The target is L-2-amino-thiazoline-4-carboxylic acid hydrolase: MKDLPILERRRIEAMILKHVFDVIVERAGREEAEAVIGETCSRSAIEQGKTLAADLDHAPTLEDFAAIMPNWTREDALQIEPIEMSAEKMDFNVTRCRYAEMYREMGLGDIGHLLSCNRDGDFCIGYNPEIEMTRTQTIMKGARHCDFRYRMKKG

The starting design is a minibinder of 81 residues: GRKIRISLRKLRRIIRKLKRAAKAGGKDASSIAALKWMLEQLYKSAVKKKGEEADDETEVEIDLDEFSEKSAALILKLANQ

Computed backbone of the complex, before any changes:
């Protein structure tokens, strides 16, 4: 099995999506290009969530979700400040995001939220729609940290 | 209260024990892996905050109220070994 970190997968995807974005801007304008890229990445994130949920013989819990977080954090791709972890809550802050740094270096900072940040909520739709994510700020958009707050809808 | 202070050396030892327990499998494997990941993030955060001054005797505060009762009990058990 190819052991490619998600950070590198996003880089490879961005290399081609950059050109797709530019072509759509030229043909149909920036608003349409953002809509197409955003929907494309959203569909991809939902599929990834479903794929990872299929590895389990039960509806994924927050503890199951925490157990797969290394997929995104490995090789220091995210620096995490943990806050709380229980069956009902998973709270942490991201204090450094190498995905954001990568997109900025590629000249994609303005759409990096479409390529990565928006995937986080969509992943939950595919993984377990009973997991609710809230996040009020991101490093991609200029904040000092991303404030991830996950809850199970059933208490 | 429910706060404890442990050294980076002890925290590393706890993380290693959780890694072995998660590899052993069983019904608790996911919850143990989740705890291991959270403690690894605490360790990395503490090292970064201290920078080059971090050493094995650097202490980390763990607020047990931020974990489930099962996880808090396991942290305490391993911290006392």
């Amino acid at each position: 099995m190819k052991d490619l970190p998600i950070l590198e997968r996003r880089r490879i995807e961005a290399m081609i999506l950059k050109h797709v974005f530019d072509v759509i801007v030229e043909r149909a304008g920036r608003e349409e290009a953002e809509a197409v890229i955003g929907e494309t990445c959203s569909r991809s994130a939902i599929e990834q969530g479903k794929t990872l949920a299929a590895d389990l013989d039960h509806a994924p819990t927050l503890e199951d979700f925490a157990a797969i977080m290394p997929n995104w954090t490995r090789e220091d791709a995210l620096q995490i400040e943990p806050i709380e972890m229980s069956a009902e809550k998973m709270d942490f802050n991201v204090t450094r995001c190498r995905y954001a740094e990568m997109y900025r270096e590629m000249g994609l900072g303005d759409i990096g939220h479409l390529l990565s940040c928006n995937r986080d909520g969509d992943f939950c739709i595919g993984y377990n729609p009973e997991i609710e994510m809230t996040r009020t700020q991101t490093i991609m958009k200029g904040a000092r940290h991303c404030d991830f707050r996950y809850r199970m809808k059933k208490g | 209260g429910r706060k404890i202070r442990i050294s980076l050396r002890k925290l590393r030892r706890i993380i290693r024990k959780l890694k072995r327990a998660a590899k052993a499998g069983g019904k608790d494997a996911s919850s143990i892996a989740a705890l291991k990941w959270m403690l690894e993030q605490l360790y990395k955060s503490a090292v970064k905050k201290k920078g080059e001054e971090a050493d094995d005797e650097t202490e980390v505060e763990i607020d047990l109220d931020e974990f489930s009762e099962k996880s808090a009990a396991l942290i305490l058990k391993l911290a006392n070994q």

The site spans a helical stretch of the target, from E63 to T73, and strand residues including Q79 to M85 and F92. The binder meets it with its second helix and a loop. None of these binders has been made or tested, so structures and outcomes alike are computed. Each mutant is built on the best design so far and compared with it.

Problem: The binder's W37, on the second helix, lies against target M69, P70, T73, I80 and F92 and hydrogen-bonds to T73. Is predicted binding diminished in the W37I mutant?

Solution: Yes, greatly. The mutant has no reliable placement on the target. Isoleucine is hydrophobic, but probably cannot replace the broad indole ring and its hydrogen bond.

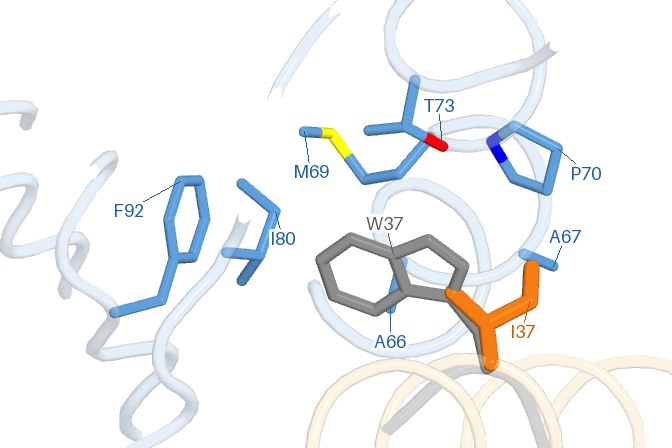
W37I laid onto the earlier pose, with the old side chain gray, the new one orange, and target residues including M69, T73 and F92 blue. Throughout, dashed lines are the polar contacts of just the one model drawn; the description keeps to bonds found in a majority of the models.

Problem: W37L puts leucine against the same target patch. Is this mutant predicted to bind worse than the best design so far?

Solution: Yes, far worse, and no convincing complex emerges. Moving the side chain's branch point apparently does not make up for the missing ring.

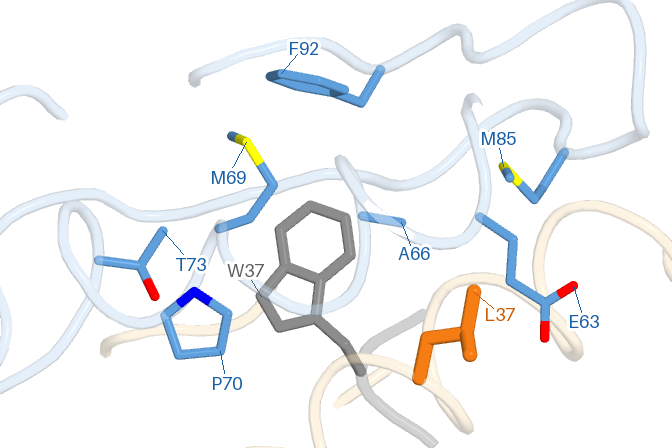
W37L with target M69, P70, T73 and F92.

Problem: The binder's loop residue F67 only grazes target M85. Plainly, does F67Y help or harm predicted binding?

Solution: Neither, really, so F67 stays. Tyrosine grazes M85 too, and its hydroxyl seems to add little at this margin of the interface.

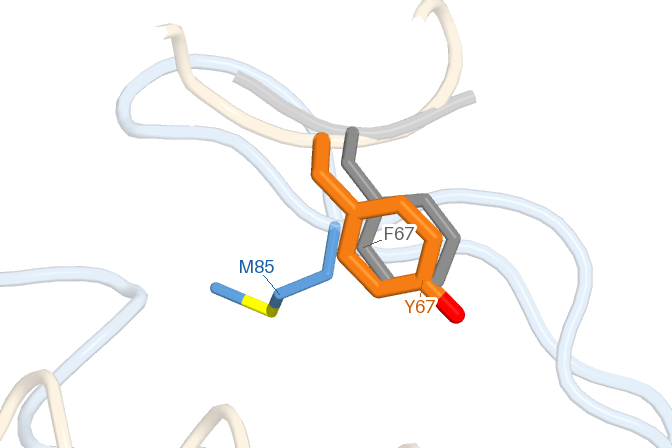
F67Y beside target M85.

Problem: The binder's loop residue E66 rests against target E84 and shares a backbone hydrogen bond with M85. What is the expected effect of changing it along with the tryptophan, in W37L+E66I?

Solution: Binding is expected to fall sharply, and the binder's position becomes uncertain. W37L alone already has that effect, so we learn little about E66I.

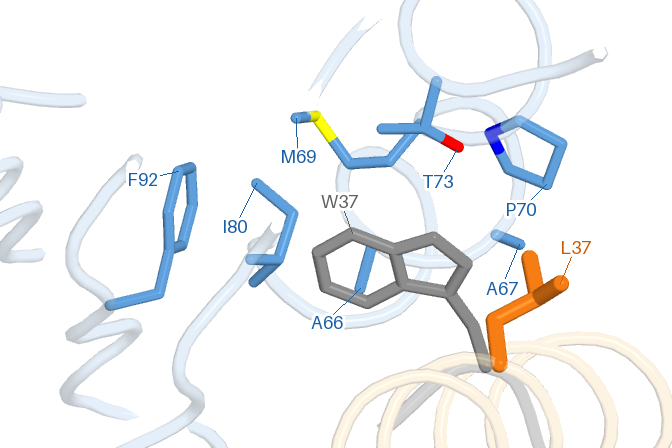
W37L from the double mutant, laid onto the earlier pose near target M69, T73 and I80.

Problem: W37V places valine where tryptophan reaches from target M69 to F92. Is it harmful or helpful to the modelled complex?

Solution: Very harmful, with no dependable binding arrangement. Valine is smaller still and presumably leaves much of the patch uncovered.

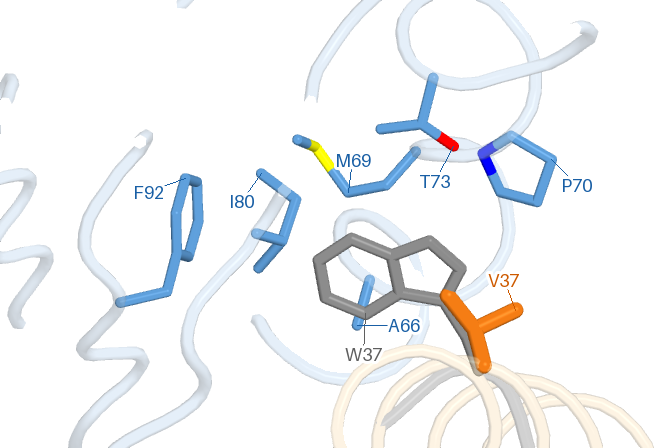
W37V laid onto the earlier pose, with target M69, P70, I80 and F92.

Problem: The binder's helix residue A34 sits against target E63 and A66, while its E66 meets target E84 and M85. Is predicted binding diminished in A34L+E66F?

Solution: Yes, severely, and the binder cannot be placed with confidence. Leucine may crowd a tight spot, or phenylalanine may suit its acidic neighbor poorly. This mutant cannot separate the two.

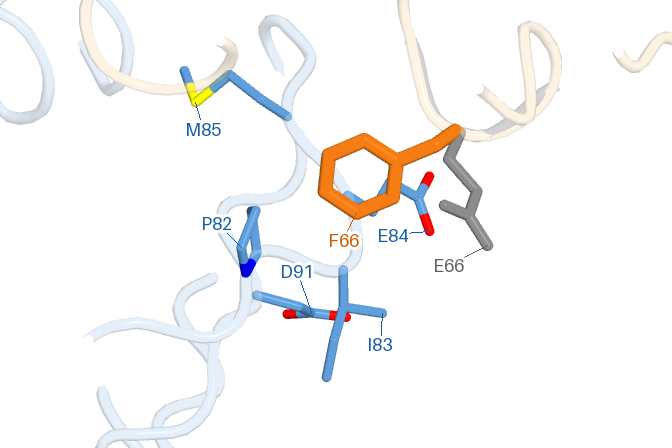
E66F from the double mutant, laid onto the earlier pose near target I83, E84 and M85.

Problem: The binder's L42 touches target P82, further along the helix from W37 and its hydrophobic patch. Is W37M+L42M predicted to bind worse than the best design so far?

Solution: Yes, much worse, again without a trustworthy pose. Losing tryptophan is a plausible cause, though the share due to L42M is unknown.

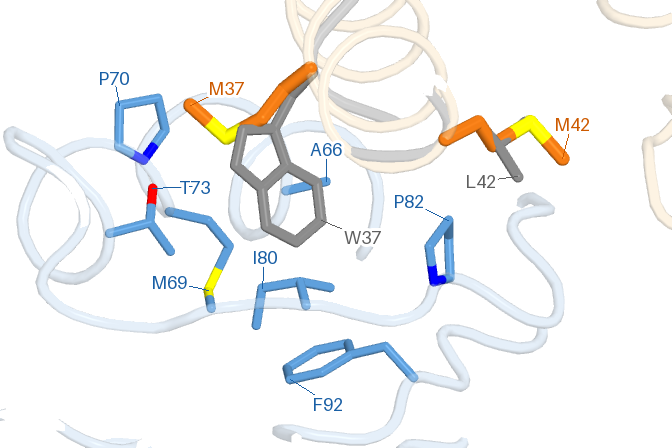
W37M+L42M laid onto the earlier pose, with target M69, T73, P82 and F92.

Problem: W37Y offers another aromatic ring where tryptophan covers the patch and bonds to target T73. Does it help or harm predicted binding?

Solution: It harms it greatly, leaving no well-defined complex. A ring and a hydrogen-bond donor seem insufficient without the indole's size and shape.

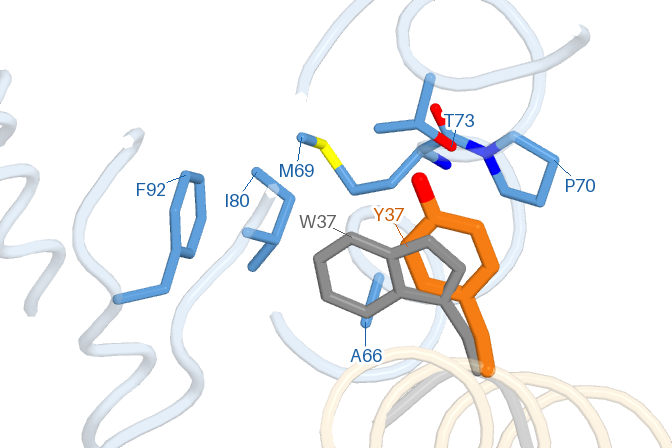
W37Y laid onto the earlier pose, with target P70, T73, I80 and F92.

Problem: The binder's E66 lies against target E84, with its backbone bonded to M85. What is the expected effect of E66R?

Solution: Binding is expected to be greatly enhanced, and E66R is carried forward. Arginine keeps both contacts and adds a salt bridge to E84. The likely reason is that repulsion between two acids gives way to attraction.

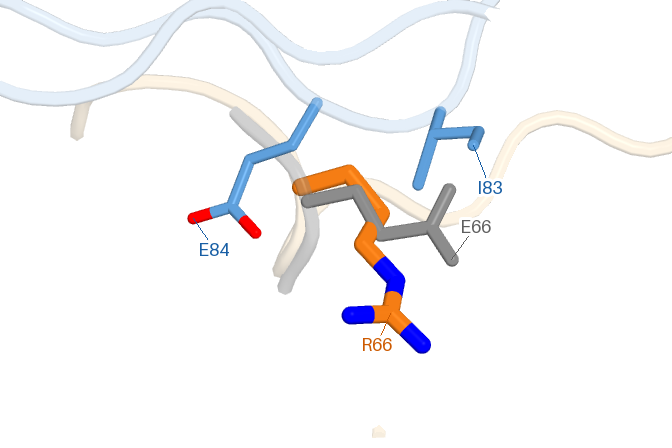
E66R with target I83 and E84.

Problem: The binder's helix residue Q41 nestles against target I80 and P82. Is Q41F harmful or helpful to the modelled complex?

Solution: Very harmful. No reliable pose remains to show why, but a rigid ring may not fit where flexible glutamine does, even among hydrophobic neighbors.

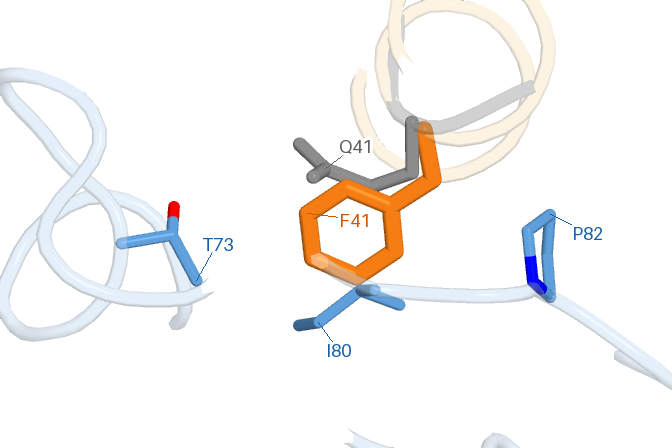
Q41F laid onto the earlier pose, with target T73, I80 and P82.

Problem: With R66 in the binder, W37 still covers target M69, P70, T73, I80 and F92. Is predicted binding diminished by W37Y on this background?

Solution: Yes, greatly. This time there is a pose to inspect: tyrosine touches target A66, M69 and P70 but loses T73, I80 and F92. A salt bridge from binder K49 to target E81 also disappears. This suggests that tryptophan matters because it spans both the helix and the strands of the site.

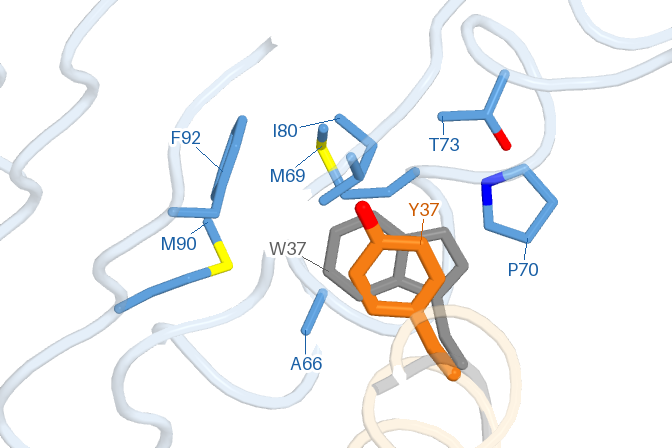
W37Y with target A66, M69, P70, T73, I80 and F92.

Problem: On the binder's helix, M38 now contacts target P82, E84 and M85, and L42 contacts P82. Is M38Q+L42K predicted to bind worse than the best design so far?

Solution: Yes, far worse. Q38 retains P82 and M85, K42 scarcely reaches P82, and binder S30 loses its packing against target D64. Polar side chains probably suit this hydrophobic surface poorly, though neither substitution can be blamed alone.

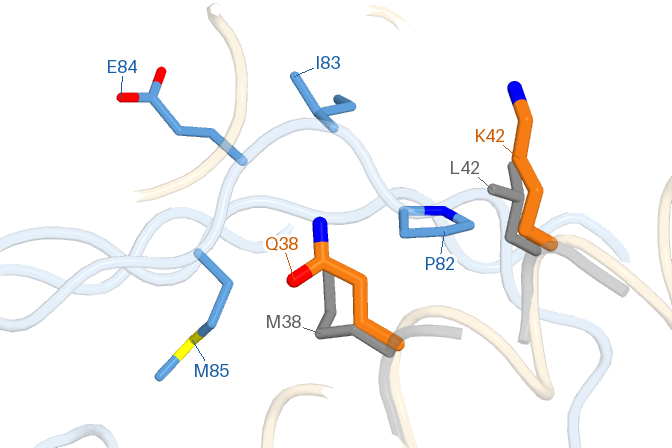
M38Q+L42K with target P82, E84 and M85.

Problem: The binder's S30, early in the second helix, touches and hydrogen-bonds to target D64. Does S30A help or harm predicted binding?

Solution: Neither, really, and serine stays. Alanine gives up the bond and only brushes target E63, D64 and A67. The bond may be worth little because water can satisfy the same groups.

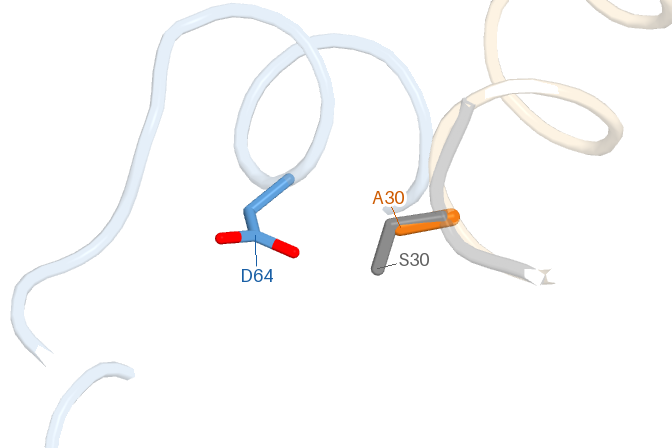
S30A beside target D64.

Problem: Return to the binder's M38, against target P82, E84 and M85. What is the expected effect of M38V?

Solution: It is expected to enhance binding, and M38V joins E66R. Valine keeps P82 and M85 but lets go of E84. Elsewhere, binder A34 regains contact with target A66, binder K44 forms a salt bridge to target D76, and binder K49 loses its bridge to target E81. A compact hydrophobic residue may let the helix settle better, although these mixed changes offer no clear explanation.

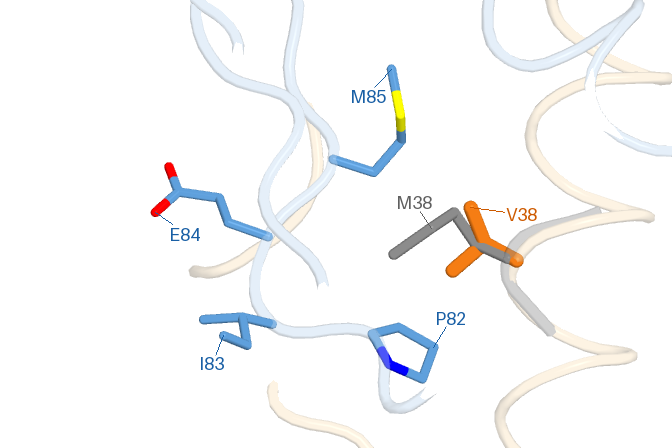
M38V with target P82, E84 and M85.

Problem: The binder's helix residue S31 makes only glancing contact with target E63. Is S31R harmful or helpful to the modelled complex?

Solution: Roughly neutral, so the best design so far is unchanged. Arginine lies against E63 but forms no salt bridge, which may be why the opposite charges bring no gain.

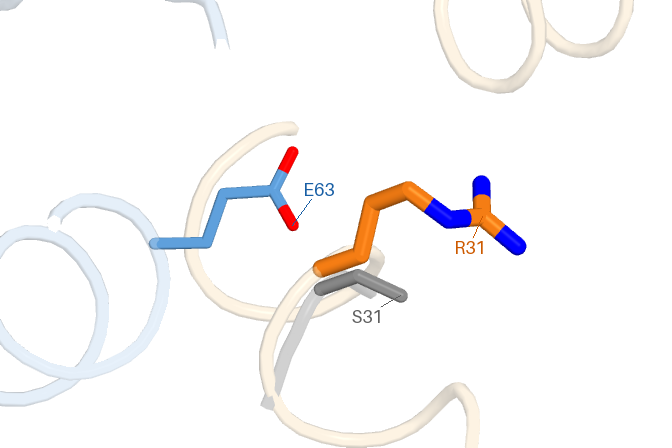
S31R beside target E63.

Problem: With V38 in the binder, S30 still touches and bonds to target D64. Is predicted binding diminished by S30A here?

Solution: No, it is about the same, and S30 is retained. Alanine again just skims target E63, D64 and A67, supporting the view that this hydrogen bond is dispensable.

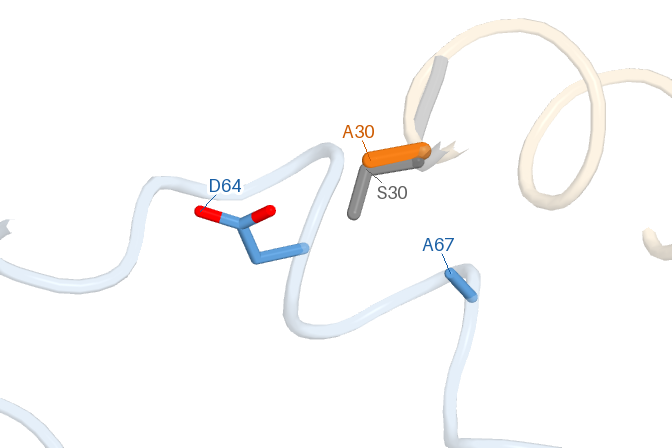
S30A with target D64 and A67.

Problem: The binder's S31 grazes target E63, while K48, toward the helix's other end, leans on target Q79. Is S31R+K48R predicted to bind worse than the best design so far?

Solution: No, it is predicted to bind better, and both substitutions are kept. R31 rests on E63, while R48 keeps Q79, hydrogen-bonds to the backbone of target I80 and forms a salt bridge with target E81. That glutamate also gains a hydrogen bond from binder S45 and a salt bridge from binder K49, while binder K44 loses its bridge to target D76. Since S31R alone is neutral, K48R probably drives the gain, perhaps because its guanidinium group can engage several partners. A joint effect remains possible.

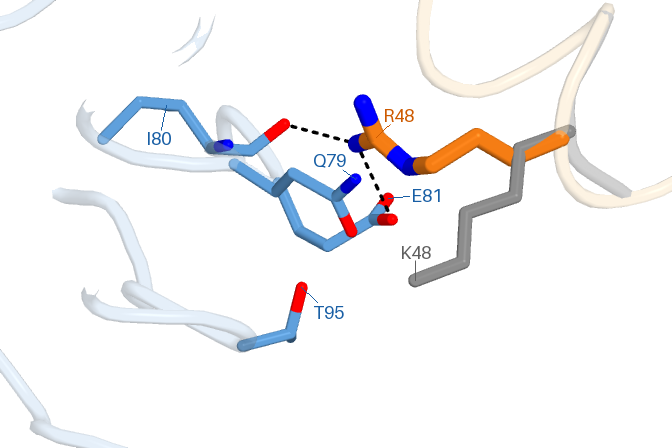
K48R from the double mutant, with target Q79, I80 and E81.

Problem: The binder's helix residue S45 now hydrogen-bonds to target E81. Does S45Q help or harm predicted binding?

Solution: Neither, really, so S45 stays. Glutamine lies against E81 without the hydrogen bond. Binder R48 and K49 lose their salt bridges to E81, while R48 gains a hydrogen bond to target Q79. The new contacts may offset the losses, or those bridges may matter less than they appear to.

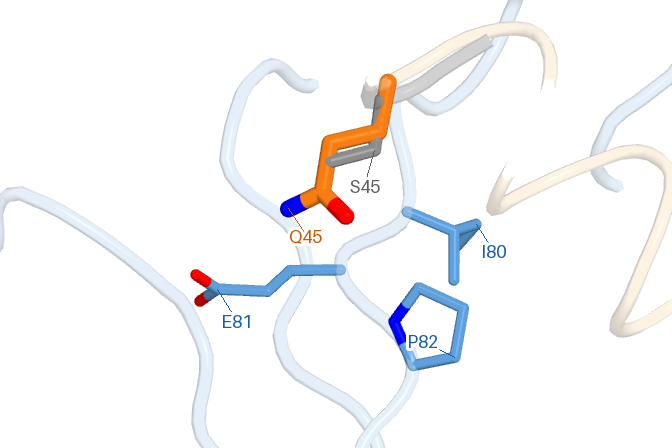
S45Q with target I80, E81 and P82.

The best design overall carries S31R+M38V+K48R+E66R, has a confidently modelled interface and is predicted to bind far better than the start: GRKIRISLRKLRRIIRKLKRAAKAGGKDASRIAALKWVLEQLYKSAVRKKGEEADDETEVEIDLDRFSEKSAALILKLANQ

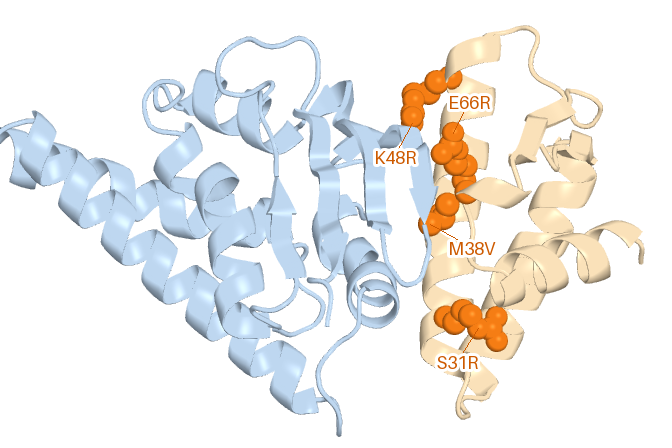
The whole final complex, with the target pale blue, the binder pale orange and the side chains that differ from the start as orange spheres.

What, then, does this target want from a binder? The predictions favor tryptophan at binder position 37, spanning target M69, P70, I80 and F92 and hydrogen-bonding to T73. Beside it they favor a compact hydrophobic valine at 38, against target P82 and M85. Along the target's acidic strand they favor arginine at binder position 66, paired with E84, and probably at 48, reaching E81 and the backbone of I80. Binder positions 30, 31, 45 and 67 tolerate the substitutions tried.

The predictions argue against aliphatic residues or tyrosine at 37, phenylalanine in place of glutamine at 41, and glutamate at 66. Less certainly, because the evidence comes from double mutants, they favor keeping position 34 small and positions 38 and 42 nonpolar.